Side-chain replacements in a nanobody against QueH

The target is the epoxyqueuosine reductase QueH: MSDKELLPQKEHSTHKEHSTGNEPRTGFQRPVLTLPNQADKLLLHSCCAPCSGEVMEAITASGIQYTIFFYNPNIHPQREYLIRKEENMRFAEKQGIPFVDADYDSDNWFERAKGMEWEPERGIRCTLCFDMRFERTALYAHEHGFSVISSSLGISRWKNMQQINQCGVTAASRYPGMTYWDYNWRKGGGSARMIDISKRERFYQQEYCGCIYSLRDTNKHRKAQGRDIIRIGTLYYGDNAASDNDATADKDQGDRG

The starting nanobody, numbered sequentially along its chain: QVQLVESGGGLVQAGGSLRLSCAASGFTFELYAMAWFRRAPGKEREFVAAIRSLRDRTYYTDSVKGRFTISRDHAKNTVSLQMNSLRPEDTAVYYCARIQIITPYFSVEDFDYWGQGTRVTVSA

Co-folded model of the target and the binder:
Amino acid sequence: MSDKELLPQKEHSTHKEHSTGNEPRTGFQRPVLTLPNQADKLLLHSCCAPCSGEVMEAITASGIQYTIFFYNPNIHPQREYLIRKEENMRFAEKQGIPFVDADYDSDNWFERAKGMEWEPERGIRCTLCFDMRFERTALYAHEHGFSVISSSLGISRWKNMQQINQCGVTAASRYPGMTYWDYNWRKGGGSARMIDISKRERFYQQEYCGCIYSLRDTNKHRKAQGRDIIRIGTLYYGDNAASDNDATADKDQGDRG
Amino acid sequence: QVQLVESGGGLVQAGGSLRLSCAASGFTFELYAMAWFRRAPGKEREFVAAIRSLRDRTYYTDSVKGRFTISRDHAKNTVSLQMNSLRPEDTAVYYCARIQIITPYFSVEDFDYWGQGTRVTVSA
């Protein structure tokens, strides 16, 4: 094997993982993390690159071995799903972290979401989305010898952290000895580092949570404000891939997924 | 059901060229990264080349860089391997595979579906 862009991850790291001259704000020293139950490896569900950037760097800096599990049947249309997956994969590749490319499974999502098409954000449709993703994450963890699971979803301020954590705990409870690690990724400078990492890595910025119903509602809101509707892929392929596509834009928009 | 069917193998003189093709069916082709592996006589399968699903980003083992080109055709659901400047040491059975896990090493375990293989023989 000779993929020169993929290097083995160091098993031992220091607390100063971002000393590269383009460092994030240094006033928030990154904490050293340990897994619950003395576990030696983690399965991390990941929804998108902007959310995962800080979470992954924090775990790597703490010397924790982990695998990314990408299962997101809630992202529509297929082109948006592919873009979010590829961005997450390229960051995982850069960091030398194994990335599990699970099935899209969107037909199953639509079947389970019947009757919830008009539910508000953070409501029962979002609980369904979290449940589906954590149920599959816990199943994979069970089958592959992981006793601890977690998710990057909770770092996003657009999402309800308690709702996410409850879904994770419920999914893990199906398997004796499995723990959902409900670490608060926003604390200890985590939210600020997430923003800085997203700028540094020029991550694709998500403009809506992910599902087709969230897209519909976001576009209704944009139209009411006189804004253009979302055109899938514009921020990935166009001039918006650069860091100057709106210096005054909402910096948290990219982590709504 | 996922199927990967390789074609285009054969006998060729050193310095010659061959183009391998892999027809994919039973899954949404554009969503998955694809790869070629080879198994030389008496050896284990080794990674040759891979291609990502977006922007068709490519990866090659060192021994084939500059000589082999991996490509994909989303309209035909095919992955191809253009092999130029062939050498006797390129003699192998070539396998098409679908990537399940991206790792730094492109190990055989990272792939969930494999073709039957197509034989390439490069004569001196």

All structures and binding effects here are model predictions, so experiments might show something different.

Round 1. We begin with Ile99→Gln in the binder's CDR3, and the result is expected to be a much stronger binder. Neither side chain keeps a contact with the target, so the contacts don't explain the gain. The pose does shift: binder Ile102 now rests against target Phe99, while binder Arg52 loses its salt bridge to target Glu86 and binder Ile101 leaves target Val100. This becomes the running best.

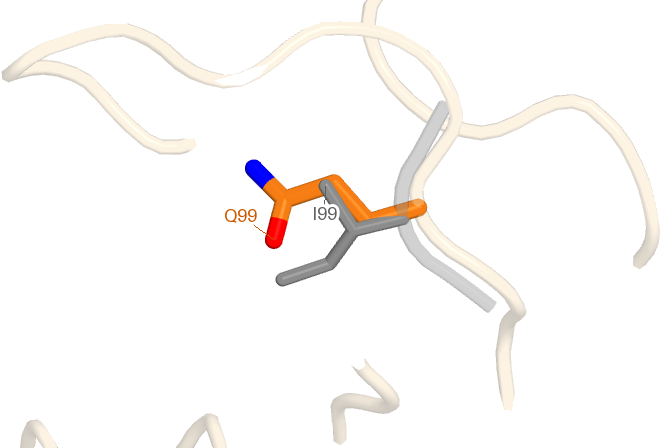
Ile99→Gln, with the old side chain gray and the new one orange; target residues, blue in close-ups, are too distant to appear here. Each close-up shows one of several predicted models, with close polar atoms joined by dashes; the text counts only contacts that most of the models share.

Round 2. Arg55→Gly/Ile102→Trp, in CDR2 and CDR3, is expected to be a stronger binder. Glycine gives up a hydrogen bond and packing with target Tyr236. Tryptophan keeps the backbone hydrogen bond to target Phe99, but in a shifted pose trades packing against the target's Met89 and Phe99 for Glu93, Gly96 and Ile97. Its broad ring may suit this junction of helix and loop, though its effect isn't isolated. We carry both forward.

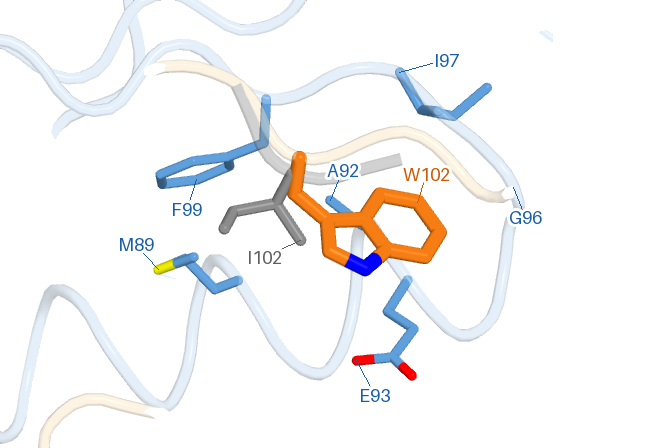
Ile102→Trp among target Met89, Glu93, Gly96, Ile97 and Phe99.

Round 3. With Gln100→Asn in CDR3, we expect about the same binding. Both residues hydrogen-bond to target Asp101 backbone to backbone, which probably explains why a shorter amide is tolerated. Binder Arg57 stops packing against target Arg90. We keep glutamine.

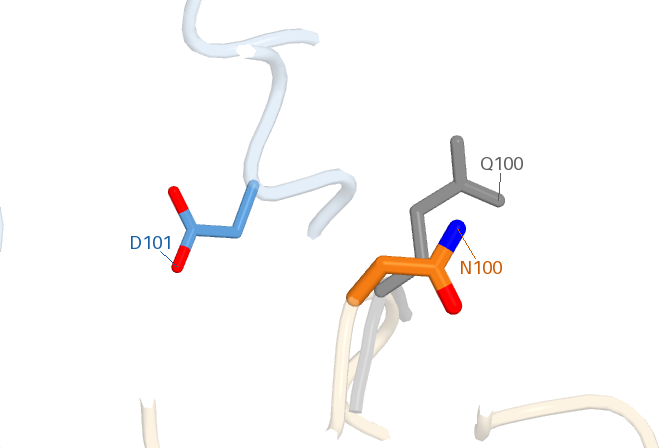
Gln100→Asn beside target Asp101.

Round 4. Next comes Asp56→Gly/Gln99→Leu/Trp102→Ile, expected to be a much weaker binder. It cannot be placed reliably on the target. Binder Asp56 only grazed target Arg90, so the likelier causes are losing the tryptophan's packing and making binder position 99 hydrophobic again. The running best stands.

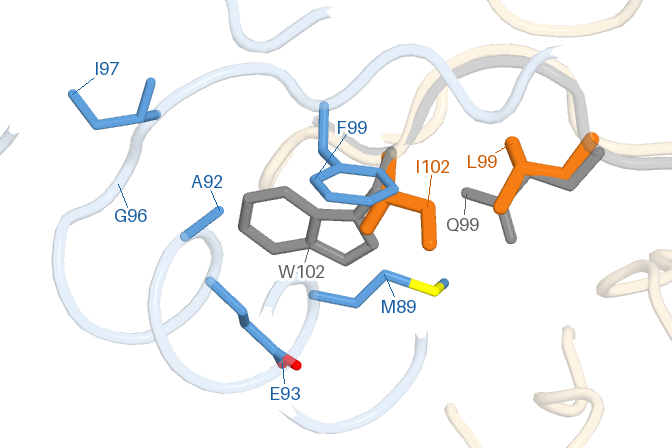
Trp102→Ile and Gln99→Leu, with target Met89, Glu93, Ile97 and Phe99.

Round 5. Thr28→Arg/Leu54→Pro/Pro104→Ser alters all three loops and is expected to bind much more weakly. No dependable pose emerges. Of the old residues, only Leu54 had substantial contacts, with target Leu82 and Glu86. Proline could remove that packing and distort CDR2, although the other replacements may contribute.

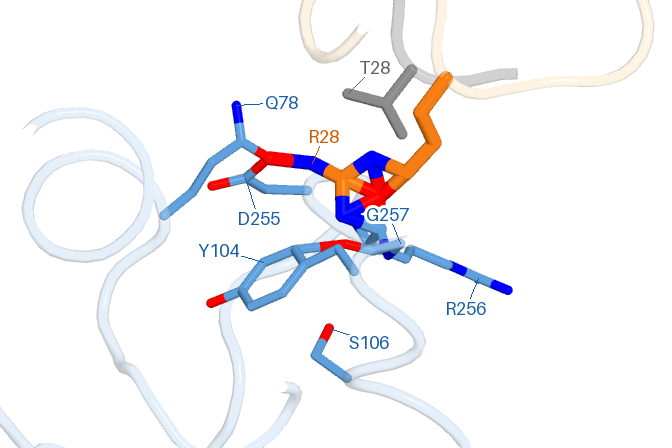
Thr28→Arg near target Gln78, Tyr104 and Ser106.

Round 6. From Glu30→Leu/Gln100→Lys/Trp102→Ile, we expect a much weaker binder. In CDR1, position 30 exchanges a hydrogen bond to target Gln78 for packing against target Leu82. Isoleucine returns to the target's Met89 and Phe99, abandoning the patch that tryptophan covered. Both CDR3 backbone bonds survive, but the pose moves and binder Ile101 loses target Val100. Backbone pairing alone seems insufficient.

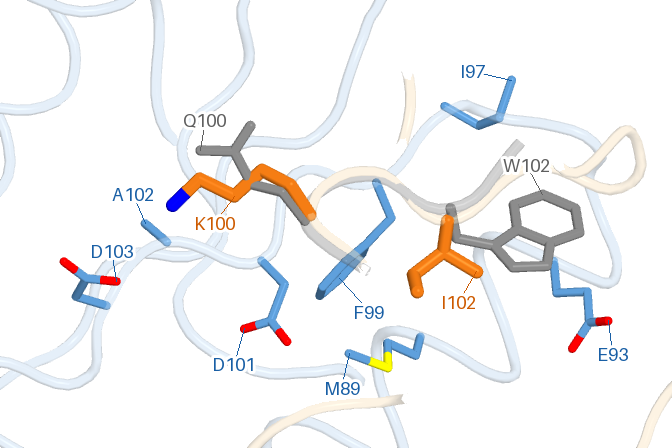
Trp102→Ile and Gln100→Lys, with target Met89, Glu93, Phe99 and Asp101.

Round 7. Now take Leu31→Tyr/Ser53→Glu, in CDR1 and CDR2: it is expected to be a far weaker binder. The leucine nestled among target Gln78, Tyr81, Leu82 and Tyr104, and the serine hydrogen-bonded to target Glu86. The new pose is uncertain, but tyrosine may be too bulky for that niche, and glutamate would put one acid beside another.

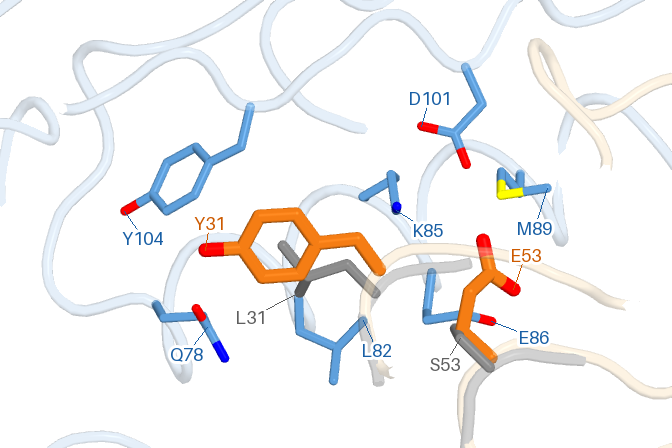
Leu31→Tyr/Ser53→Glu laid onto the earlier pose, near target Gln78, Leu82, Glu86 and Tyr104.

Round 8. For Glu30→Met/Arg57→Glu, the expectation is a much weaker binder. There is no trustworthy pose, so we reason from the old contacts. Binder Glu30 hydrogen-bonded to target Gln78, a role methionine fills poorly. Binder Arg57, although pressed against the target's positive Arg90, formed a salt bridge with target Glu93. Reversing its charge may turn that attraction into repulsion.

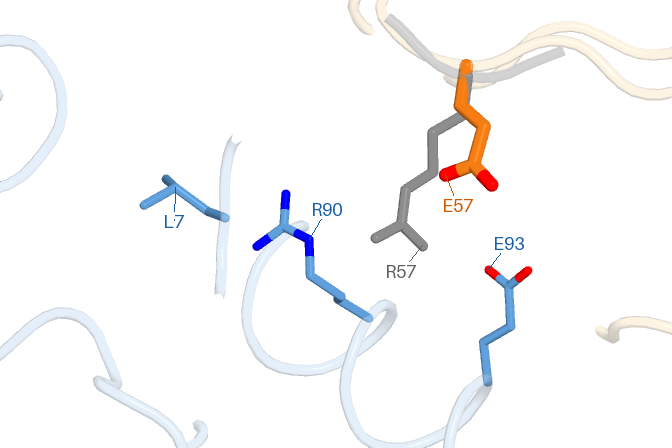
Arg57→Glu laid onto the earlier pose, near target Arg90 and Glu93.

Round 9. Leu31→Gln/Leu54→Lys/Arg98→Lys is expected to make a far weaker binder. Its placement is unresolved. Binder Arg98 only brushed target Asp103, whereas both leucines leaned on the target helix around Leu82. Polar replacements plausibly cover that surface less well. Our running best is still the design from round 2.

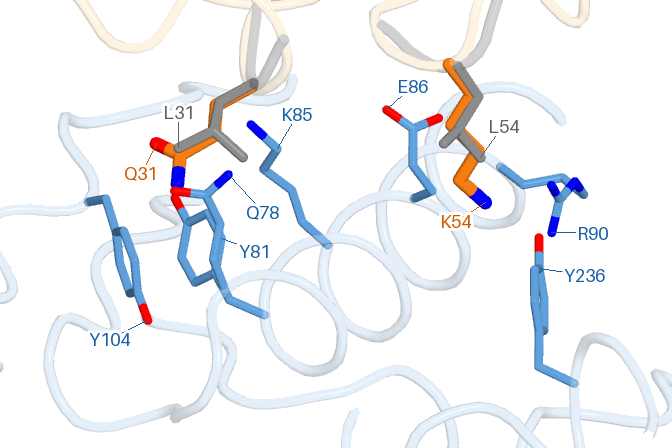
Leu31→Gln and Leu54→Lys laid onto the earlier pose, with target Tyr81, Glu86, Tyr104 and Tyr236.

Round 10. With Gly55→Arg/Tyr105→Gln, we expect a stronger binder. The restored arginine lies against target Tyr236, which glycine didn't reach, and neighbouring binder Leu54 regains target Ile83. Position 105, in CDR3, has no lasting contact before or after. The added CDR2 packing is a plausible cause, but we can't separate the replacements, and both enter the running best.

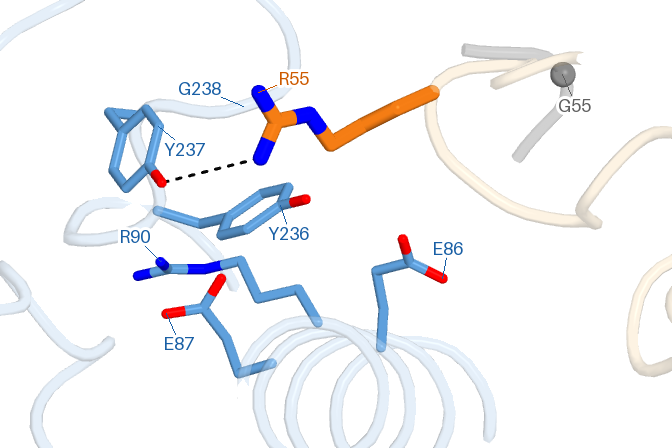
Gly55→Arg, with the old binder laid onto the new pose, near target Glu86, Arg90 and Tyr236.

Round 11. Leu54→Ala/Arg55→Gly/Gln100→Leu is expected to be a weaker binder. Binder Leu54 spanned target Leu82, Ile83, Glu86 and Tyr236; alanine just skims Glu86, and glycine loses Tyr236. Binder Leu100 retains the backbone bond. The pose shifts, bringing binder Asp56 near the similarly charged target Glu86. Lost packing and repulsion may both matter.

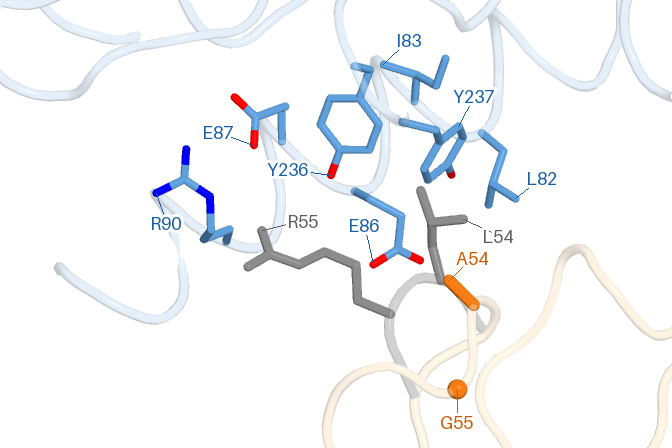
Leu54→Ala and Arg55→Gly, facing target Leu82, Ile83, Glu86 and Tyr236.

Round 12. We turn to Tyr32→Leu/Leu54→Thr, where a weaker binder is expected. Binder position 32 touches the target only lightly either way. Threonine still meets the target's Leu82 and Glu86, even hydrogen-bonding to the latter, but misses Ile83 and Tyr236. As the pose moves, binder Trp102 loses target Ile97. The new bond apparently doesn't repay the lost packing.

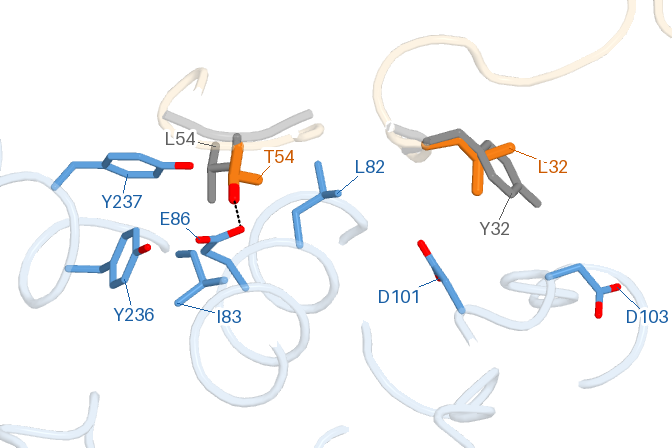
Tyr32→Leu/Leu54→Thr, with target Leu82, Ile83, Glu86, Asp101 and Tyr236.

Round 13. Arg52→Leu/Ser53→Asp, both in CDR2, is expected to bind more weakly. The arginine formed salt bridges with the target's Glu86 and Glu93 and lay against its Met89; leucine hardly reaches Glu93. Aspartate presses a negative charge against target Glu86. Both changes look ill suited to this acidic helix face. Binder Leu54 and Tyr59 also lose packing with target Tyr236 and Glu93, respectively.

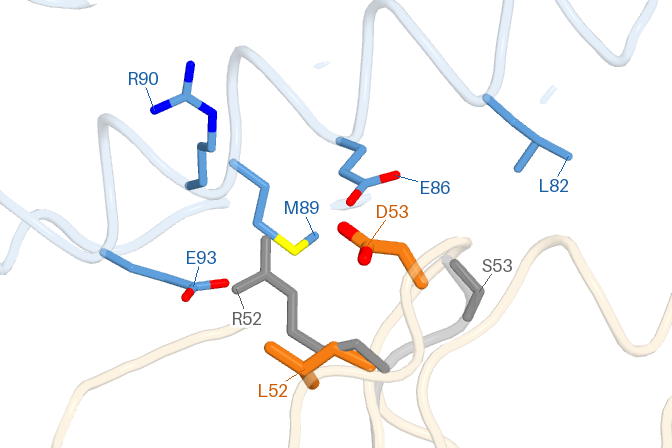
Arg52→Leu/Ser53→Asp opposite target Glu86, Met89 and Glu93.

Round 14. For Ala33→Ser/Tyr59→Phe/Ile101→Lys, one in each loop, the expectation is a stronger binder. Serine gains a glancing contact with target Met89. Phenylalanine stays against target Glu93 without tyrosine's hydrogen bond, and lysine rests on target Val100 as isoleucine did, presumably through its hydrocarbon stem. The salt bridge to target Glu86 passes from binder Arg52 to Arg57. These contacts offer no clear cause for the gain. All three replacements join the running best.

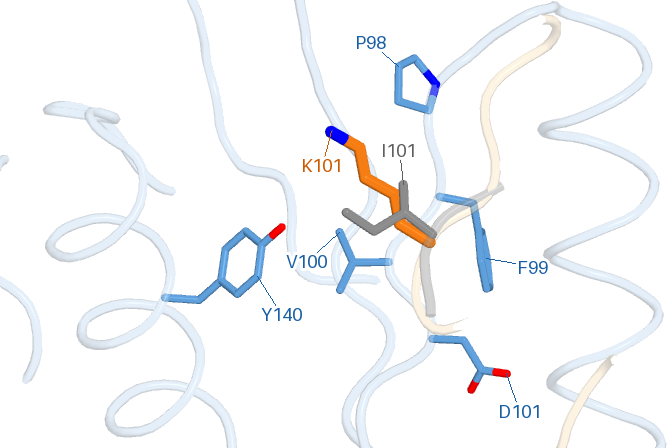
Ile101→Lys beside target Pro98, Val100, Asp101 and Tyr140.

Round 15. Leu31→Glu/Phe59→Lys is expected to be a much weaker binder. No convincing pose is found. Glutamate would bury a charge where leucine fitted among target Tyr81, Leu82 and Tyr104, which is probably costly. Losing the ring against target Glu93 may add to that.

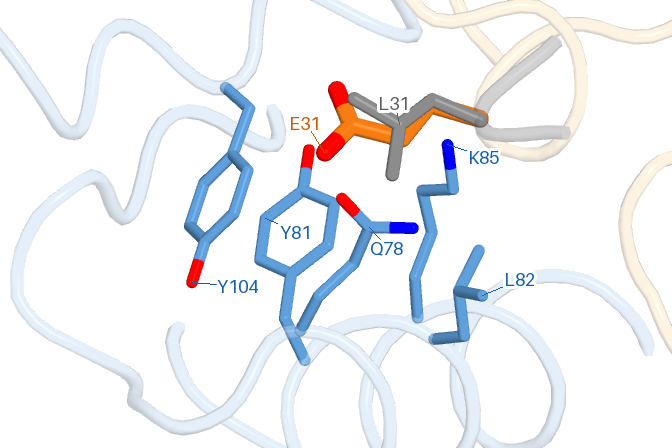
Leu31→Glu laid onto the earlier pose, among target Gln78, Tyr81, Leu82, Lys85 and Tyr104.

Round 16. From Thr28→Met/Phe59→Leu, we expect a weaker binder. Threonine grazed target Gln78, and methionine adds only a light touch on target Tyr104. Leucine loses the contact with target Glu93, the pose shifts, and binder Arg52 comes off target Met89. A flat ring may reach this part of the helix better than a branched chain.

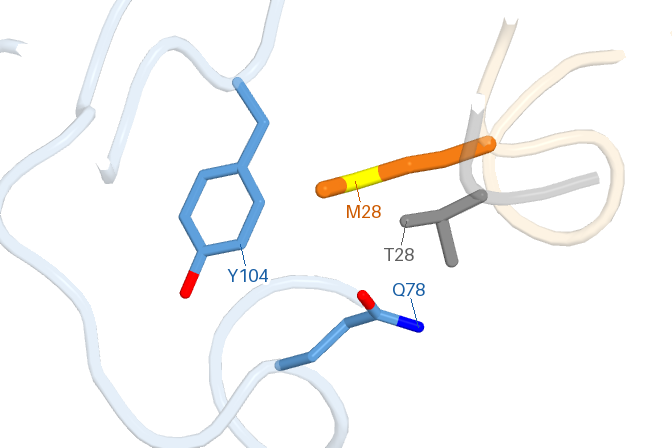
Thr28→Met near target Gln78 and Tyr104.

Round 17. Gln100→Lys, on its own, is expected to be a much weaker binder. Glutamine paired its backbone with target Asp101, whereas the lysine variant has no reliable pose. That backbone contact doesn't explain why asparagine is tolerated and lysine isn't, but the result suggests lysine also contributed to the loss in round 6.

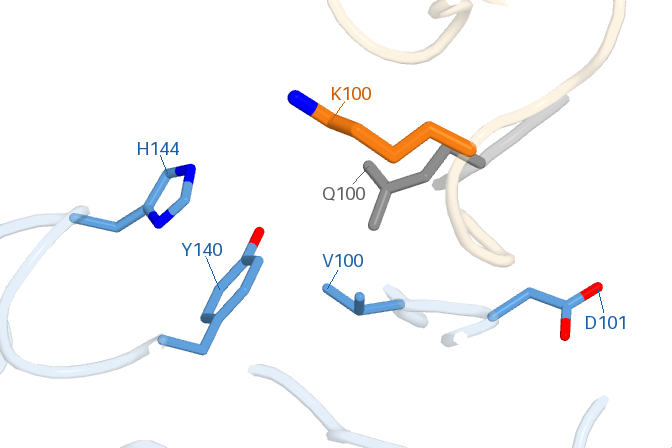
Gln100→Lys laid onto the earlier pose, near target Val100, Asp101, Tyr140 and His144.

The best design overall comes from round 14. It carries Ala33→Ser/Tyr59→Phe/Ile99→Gln/Ile101→Lys/Ile102→Trp/Tyr105→Gln and is expected to be a much stronger binder than the start, with a confidently predicted interface.

Its sequence is: QVQLVESGGGLVQAGGSLRLSCAASGFTFELYSMAWFRRAPGKEREFVAAIRSLRDRTFYTDSVKGRFTISRDHAKNTVSLQMNSLRPEDTAVYYCARQQKWTPQFSVEDFDYWGQGTRVTVSA

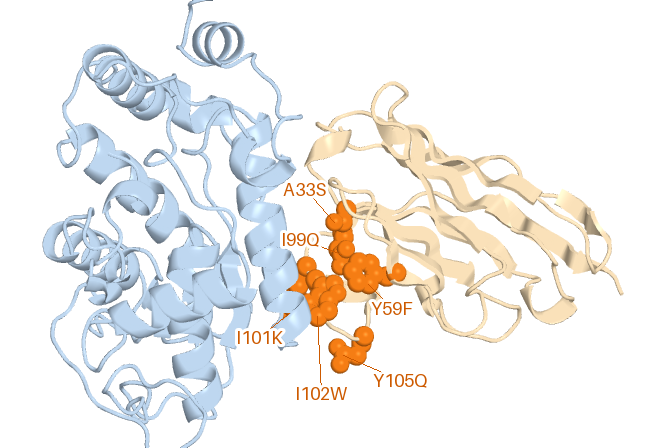
The final complex, with the target pale blue, the binder pale orange and side chains that differ from the start as orange spheres.

So what does QueH want from a binder? The predictions favor two leucine anchors: binder Leu31 among target Gln78, Tyr81, Leu82 and Tyr104, and binder Leu54 across target Leu82, Ile83, Glu86 and Tyr236. Beside them, binder Glu30 hydrogen-bonds to target Gln78, and binder Arg55 engages target Tyr236. Facing the target's acidic Glu86 and Glu93, they favor binder arginines at 52 and 57 and an aromatic ring at 59.

In CDR3, they favor backbone pairing with target Phe99 and Asp101, supported by glutamine at binder position 99, a neutral amide at 100, a side chain at 101 that can rest on target Val100, and tryptophan at 102.

They disfavor lysine at binder position 100. Less certainly, because these replacements came in combinations, they also disfavor bulky or polar residues at 31, small or polar residues or proline at 54, and acids at 53 or 57.